User: The target is an archaeal thioredoxin.

Target sequence: MSRPVLTDFFATWCGPCKMQTPILEELKEKLGEQVEIRKVDVDQNMEAAMKYGIRVVPTLIIEKDGEVKEKLEGVTRADALEQLLKPLIEEE

Starting binder: DEEEEIREKAIDFFLFVYRRLLRESGGKESKSEIRRKLYNKFHSYFKKNGIEEALLDLLKKIQ

A model of the two together, with the target as the first chain:
Amino acid sequence: MSRPVLTDFFATWCGPCKMQTPILEELKEKLGEQVEIRKVDVDQNMEAAMKYGIRVVPTLIIEKDGEVKEKLEGVTRADALEQLLKPLIEEE
Amino acid sequence: DEEEEIREKAIDFFLFVYRRLLRESGGKESKSEIRRKLYNKFHSYFKKNGIEEALLDLLKKIQ
């Protein structure tokens, strides 16, 4: 029904953020339409960055039904993200 | 409470931007220039959310 949303807060000057992109592409190939993946540039979306209290980039926010379920600071691997997302995909 | 969460999260991002401005300046920008940039970037959001006093307090700490 509703699917979890994974939002990647990044900045264009952020080297580690570039490592996160292919990881998210791998994750999308595995999970398909079961997850929505968004990317947000903190410099162009400062209100969103403040709303989520971004302290470092990259930061990944996982949400389900408008509630923050996970906040992951730093580069996070696809297998870790899949472990966190699967139970949310299966929630009613 | 909700206002406290909004304040805390806004302060977190403020400090993130402040640290970035310090790194980019390499010590060449004055503190008043950095304070002006931060004020211009954050004033609207802090005022809109009723937490402008927190912004002013943060700016005072930038000597």

Model: None of these binders has been made or tested; all structures and effects on binding are predictions.

User: What do the binder mutations D1S and H43S do?

Model: Together they give a predicted gain. Neither position, 1 at the N-terminus or 43 in helix 2, touches the target steadily before or after, so contacts don't explain it. This variant becomes the parent sequence.

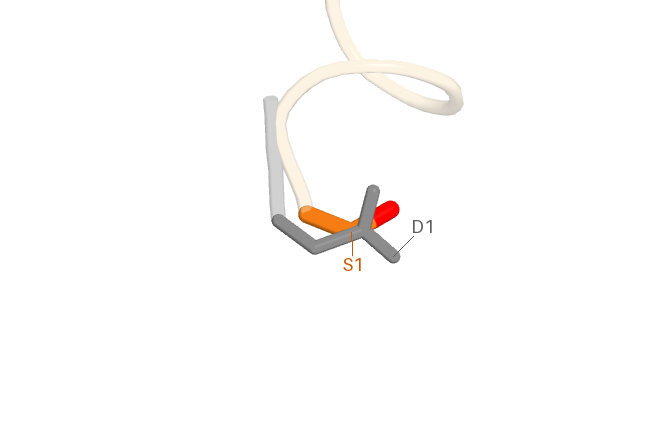
D1S, with no target residue close enough to draw; close-ups show old side chains gray, new ones orange and target residues blue. Each close-up shows one of several predicted models, with close polar atoms joined by dashes; a bond that most other predictions lack is treated as absent in the text.

User: What about K9T with F42V?

Model: The pair is predicted to be strongly deleterious. In the parent, Lys9 on helix 1 rests against the target's Tyr52 and Gly53, while Phe42 on helix 2 covers its Met46 and Met50. The variant cannot be placed reliably. Both replacements are short and β-branched, which could cost reach and helix stability.

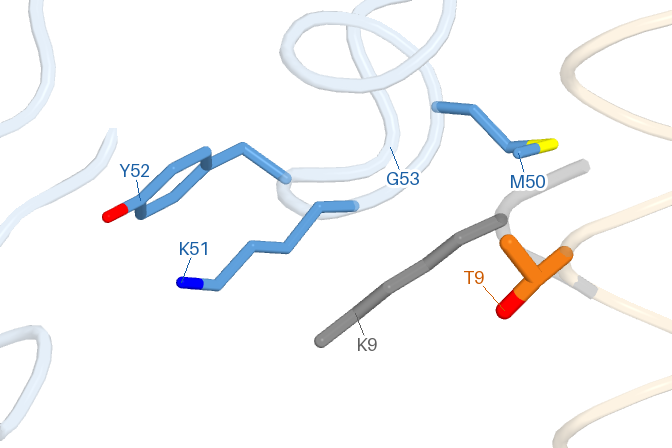
K9T beside target Met50, Lys51, Tyr52 and Gly53.

User: And R23A, K28R and L58A?

Model: This variant is more likely to bind, by the model, and becomes the parent. Position 23 gives up a faint contact with target Trp13, while 28 in a loop and 58 in helix 3 have no steady contacts. The binder's Arg20 also loses its salt bridge to target Asp43, so the contacts don't account for the gain.

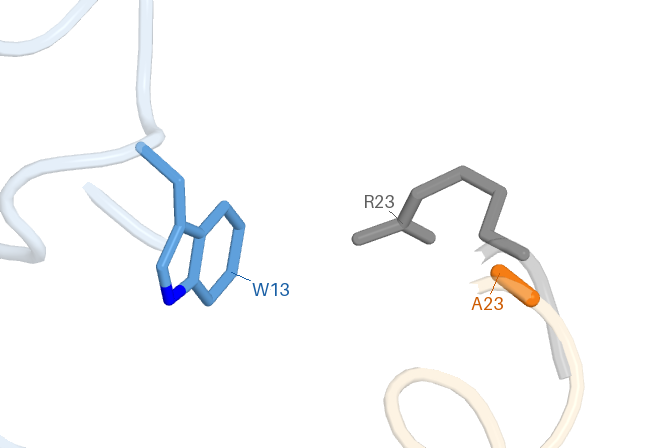
R23A near target Trp13.

User: How do L21M, A23R and K48E fare?

Model: They bring a large predicted loss. Lys48 on helix 2 forms a salt bridge with target Glu47, and Glu48 puts two negative charges together instead. Repulsion is a plausible cause, though not isolated. Met21 and Arg23 make no steady target contact, and the loss comes despite Arg20 regaining its bridge to target Asp43.

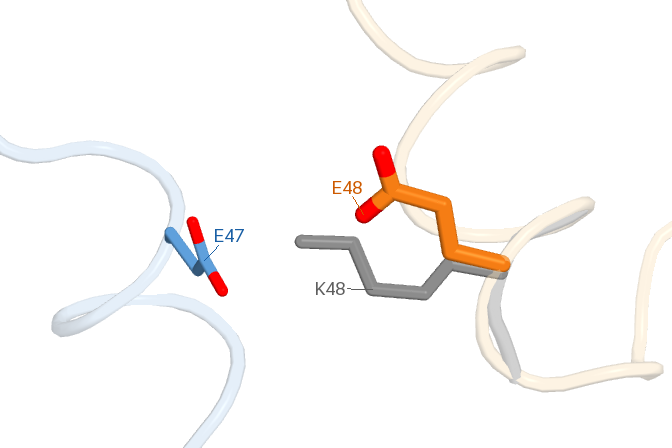
K48E beside target Glu47.

User: What happens with K9P and F16Y?

Model: Binding is predicted to be much less likely. Pro9 keeps target Gly53 but loses Tyr52, and proline may distort helix 1. Phe16, on the same helix, lies against target Trp13, Arg55, Val56 and Val57. Tyr16 keeps Trp13 and Val56 and hydrogen-bonds to the Val57 backbone, but leaves Arg55. The binder's Asp12 also loses Gly53 and its Phe13 loses Ile54, suggesting a disturbed fit along the helix.

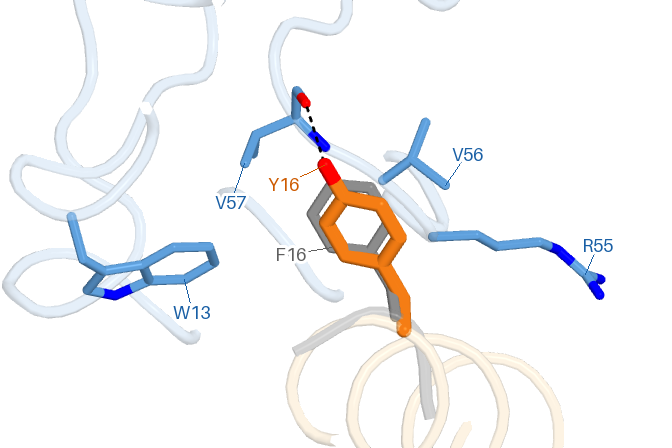
F16Y with target Trp13, Arg55, Val56 and Val57, the old binder laid onto the new pose.

User: And K9N, A10S and R20K together?

Model: The model rates them strongly deleterious, for no reason evident in the contacts. Asn9 keeps target Tyr52 and Gly53 and adds a hydrogen bond to the Lys51 backbone. Ser10 grazes target Met50 as alanine does, and Lys20 still meets Trp13. Asparagine and serine favor helices less than the residues they replace, which might matter.

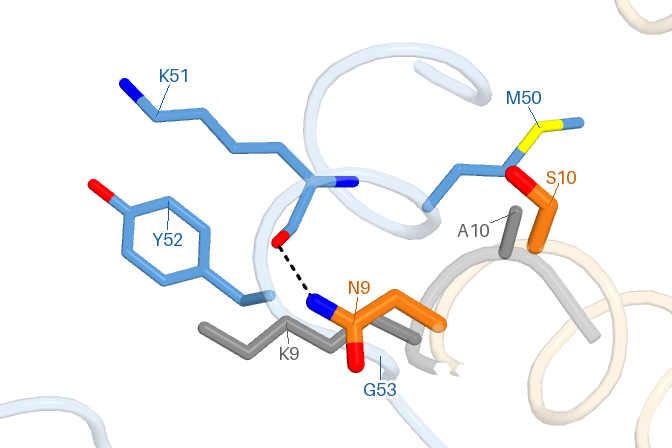
K9N and A10S near target Met50, Lys51, Tyr52 and Gly53.

User: What do K9L, D12E and Y45R do?

Model: They cause a large predicted loss, leaving no dependable binding mode. Besides Lys9, they replace Asp12, which sits against target Gly53 and Arg55, and Tyr45 on helix 2, which lies over target Glu47 and Met50. Arginine may cover that methionine less well than a ring, but any of the three could be responsible.

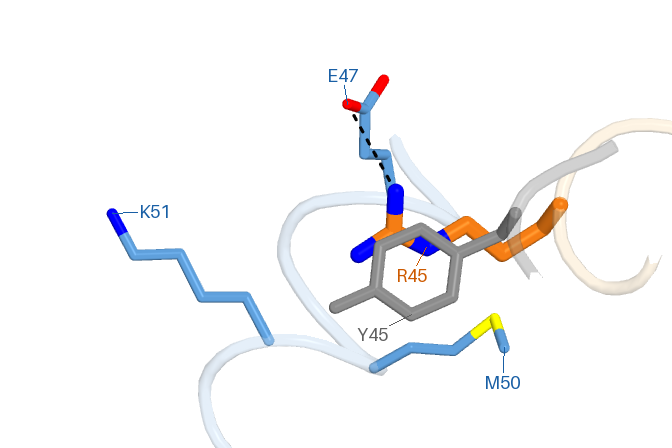
Y45R near target Glu47, Met50 and Lys51.

User: How about K9Y, F13R and F46Q?

Model: By the model, this variant is far less likely to bind, and its placement is uncertain. The parent's Phe13 nestles among target Val42, Met46, Ala49, Met50 and Ile54, a hydrophobic patch that should suit a charged arginine poorly. Lys9 and Phe46, which brushes target Met50, change too, so blame cannot be assigned.

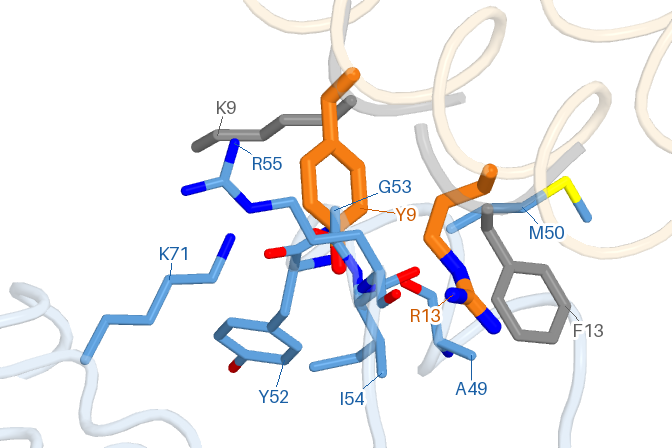
F13R and K9Y near target Ala49, Met50, Tyr52, Gly53, Ile54 and Arg55, the variant laid onto the earlier pose.

User: What does F42L do alone?

Model: It is predicted to be strongly deleterious. Leu42 still touches target Met50 but no longer reaches Met46, and target Val42 trades contact with the binder's Phe13 for Phe16. In this parent, the larger ring seems to cover the two methionines better.

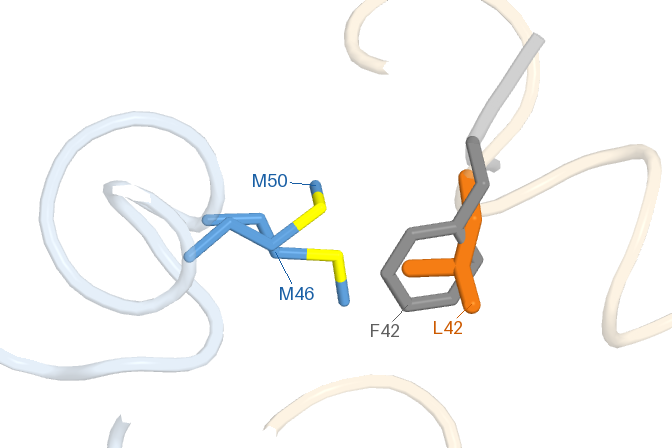
F42L beside target Met46 and Met50.

User: And K9N with F46M?

Model: The result is a large predicted loss. Asn9 again hydrogen-bonds to the target's Lys51 backbone while keeping Tyr52 and Gly53. Position 46 loses its light touch on target Met50, which the binder's Ala10 now meets more closely. Both Asn9 variants fare badly despite the extra bond, though neither isolates that mutation.

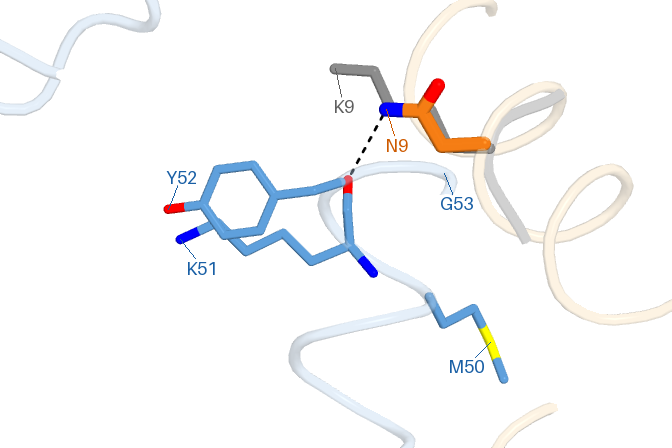
K9N near target Met50, Lys51, Tyr52 and Gly53.

User: What about D12R, F13W and K41M?

Model: These are predicted to be highly deleterious, and no credible complex emerges. Arg12 would bring positive charge beside target Arg55, and tryptophan may be too bulky for the patch that holds Phe13. Lys41 on helix 2 only skims target Met46 in the parent. The individual effects are unresolved.

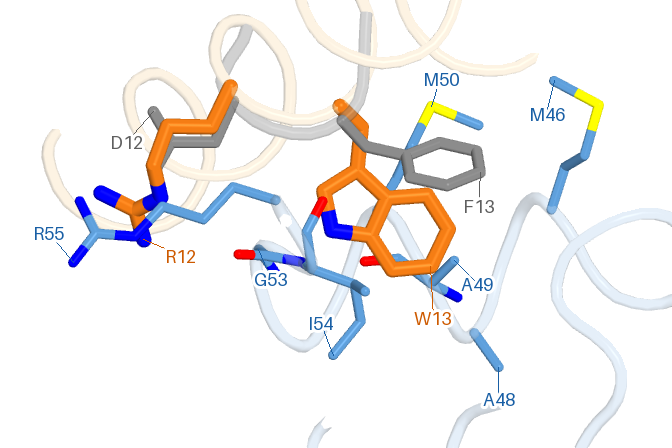
F13W and D12R near target Met46, Ala49, Met50, Gly53, Ile54 and Arg55, the variant laid onto the earlier pose.

User: How does F13Y with K60R compare?

Model: It is less likely to bind, by the model. Tyr13 keeps target Met46, Ala49, Met50 and Ile54, but swaps packing against Val42 for a hydrogen bond to its backbone. Burying a hydroxyl may cost more than that bond repays. Position 60 in helix 3 makes no steady target contact, and Arg20 recovers its bridge to target Asp43.

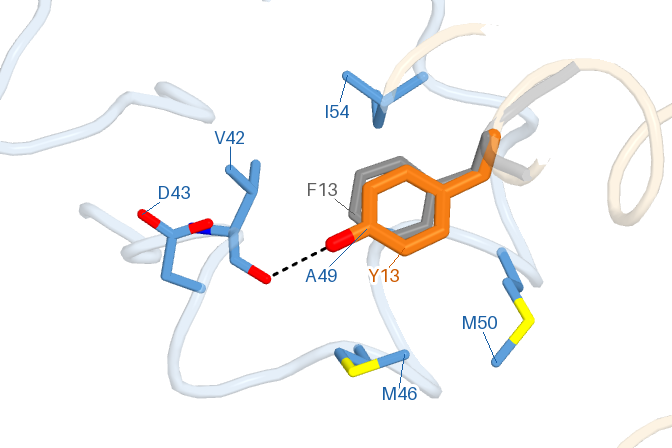
F13Y among target Val42, Asp43, Met46, Ala49, Met50 and Ile54.

User: And A10L with D12E?

Model: A large loss is predicted, with no trustworthy docking. Ala10 sits at the edge of target Met50, and Asp12 against Gly53 and Arg55. Both replacements are longer, so either might crowd the place where helix 1 approaches the target.

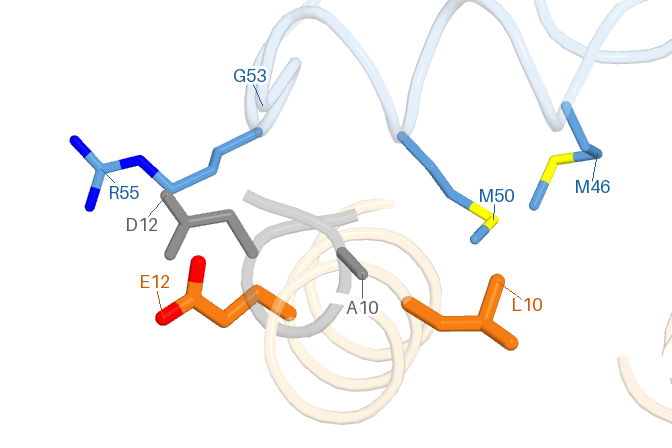
D12E and A10L near target Met46, Met50, Gly53 and Arg55.

User: What do F16W and F46W do?

Model: They make binding far less likely in the model, which finds no convincing arrangement. Tryptophan may not fit where Phe16 lies between target Trp13 and the Arg55 to Val57 loop, or where Phe46 borders target Met50.

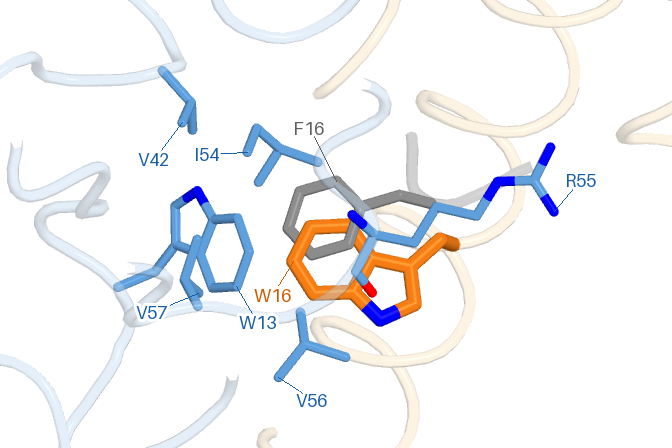
F16W near target Trp13, Val42, Ile54, Arg55, Val56 and Val57.

User: What about L15W?

Model: It is predicted to be beneficial and joins the parent sequence. Neither leucine nor tryptophan at this helix 1 position touches the target steadily, but neighboring Phe16 gains contact with target Val42. The benefit may be indirect, through how the helix sits.

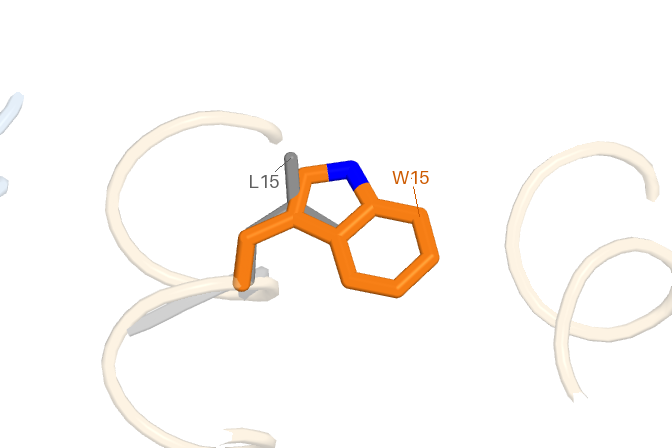
L15W, with no target residue close enough to draw.

User: And K60R by itself?

Model: It is predicted to be neutral, so the parent stays. Both residues are positive, and neither engages the target. This points to F13Y as the likelier cause of the earlier paired loss, although the parent has since changed.

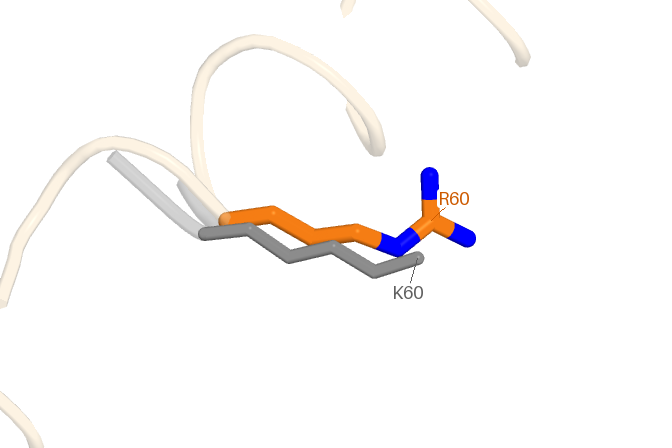
K60R, with no target residue close enough to draw.

User: How do I11V and F42L fare?

Model: They give a predicted loss. Leu42 again keeps target Met50 without Met46, and the binder's Phe13 loses target Val42. Position 11 in helix 1 has no steady target contact either way. The pattern resembles F42L alone, with a smaller penalty.

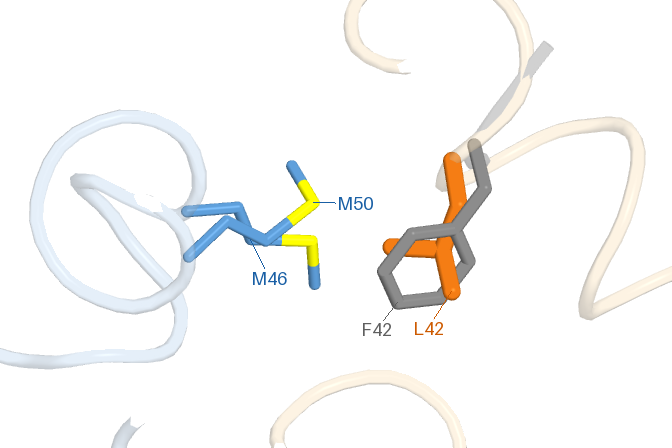
F42L beside target Met46 and Met50.

User: And S32A, F42L and D57N?

Model: The combination is predicted to be about neutral and is not carried forward. Positions 32 in helix 2 and 57 in helix 3 make no steady target contact. Leu42 still misses target Met46, but the binder's Phe46 now settles against Met50 and Phe13 keeps Val42. That may compensate, so the cost of leucine appears to depend on context.

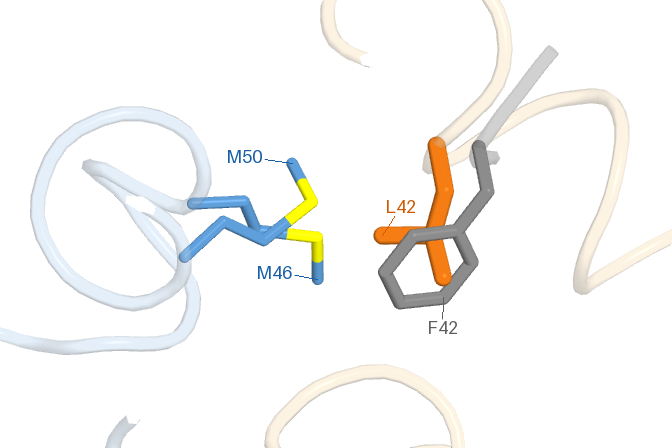
F42L with target Met46 and Met50.

User: Which design is best overall?

Model: The one carrying D1S, L15W, R23A, K28R, H43S and L58A. It is far more likely to bind than the start, by the model, and its interface is confidently predicted, although none of these six residues contacts the target steadily.

Final binder: SEEEEIREKAIDFFWFVYRRLLAESGGRESKSEIRRKLYNKFSSYFKKNGIEEALLDALKKIQ

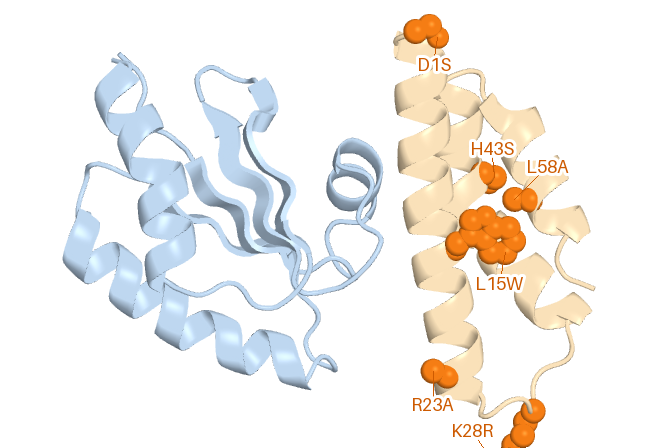
The final complex, target pale blue and binder pale orange, with side chains that differ from the start as orange spheres.

User: What does this target want from a binder?

Model: The predictions favor phenylalanines over its hydrophobic surface: binder Phe13 against target Val42, Met46, Ala49, Met50 and Ile54; Phe16 against Trp13, Val42 and Arg55 to Val57; and Phe42 across Met46 and Met50.

Around them, they favor keeping the long Lys9 along target Lys51 to Gly53, a small Ala10, the short, acidic Asp12 by Gly53 and Arg55, aromatic Tyr45 over Glu47 and Met50, and positive Lys48 paired with Glu47. In the final model, binder Arg19 also hydrogen-bonds to the target's Arg55 backbone, and Arg20 rests against Trp13.

They disfavor larger or more polar side chains at binder positions 13 and 16, usually smaller ones at 42, and negative charge facing target Glu47, though most of this evidence comes from combined mutations. New hydrogen bonds do not assure a predicted gain; the improved variants all keep the central interface residues and change positions outside that core.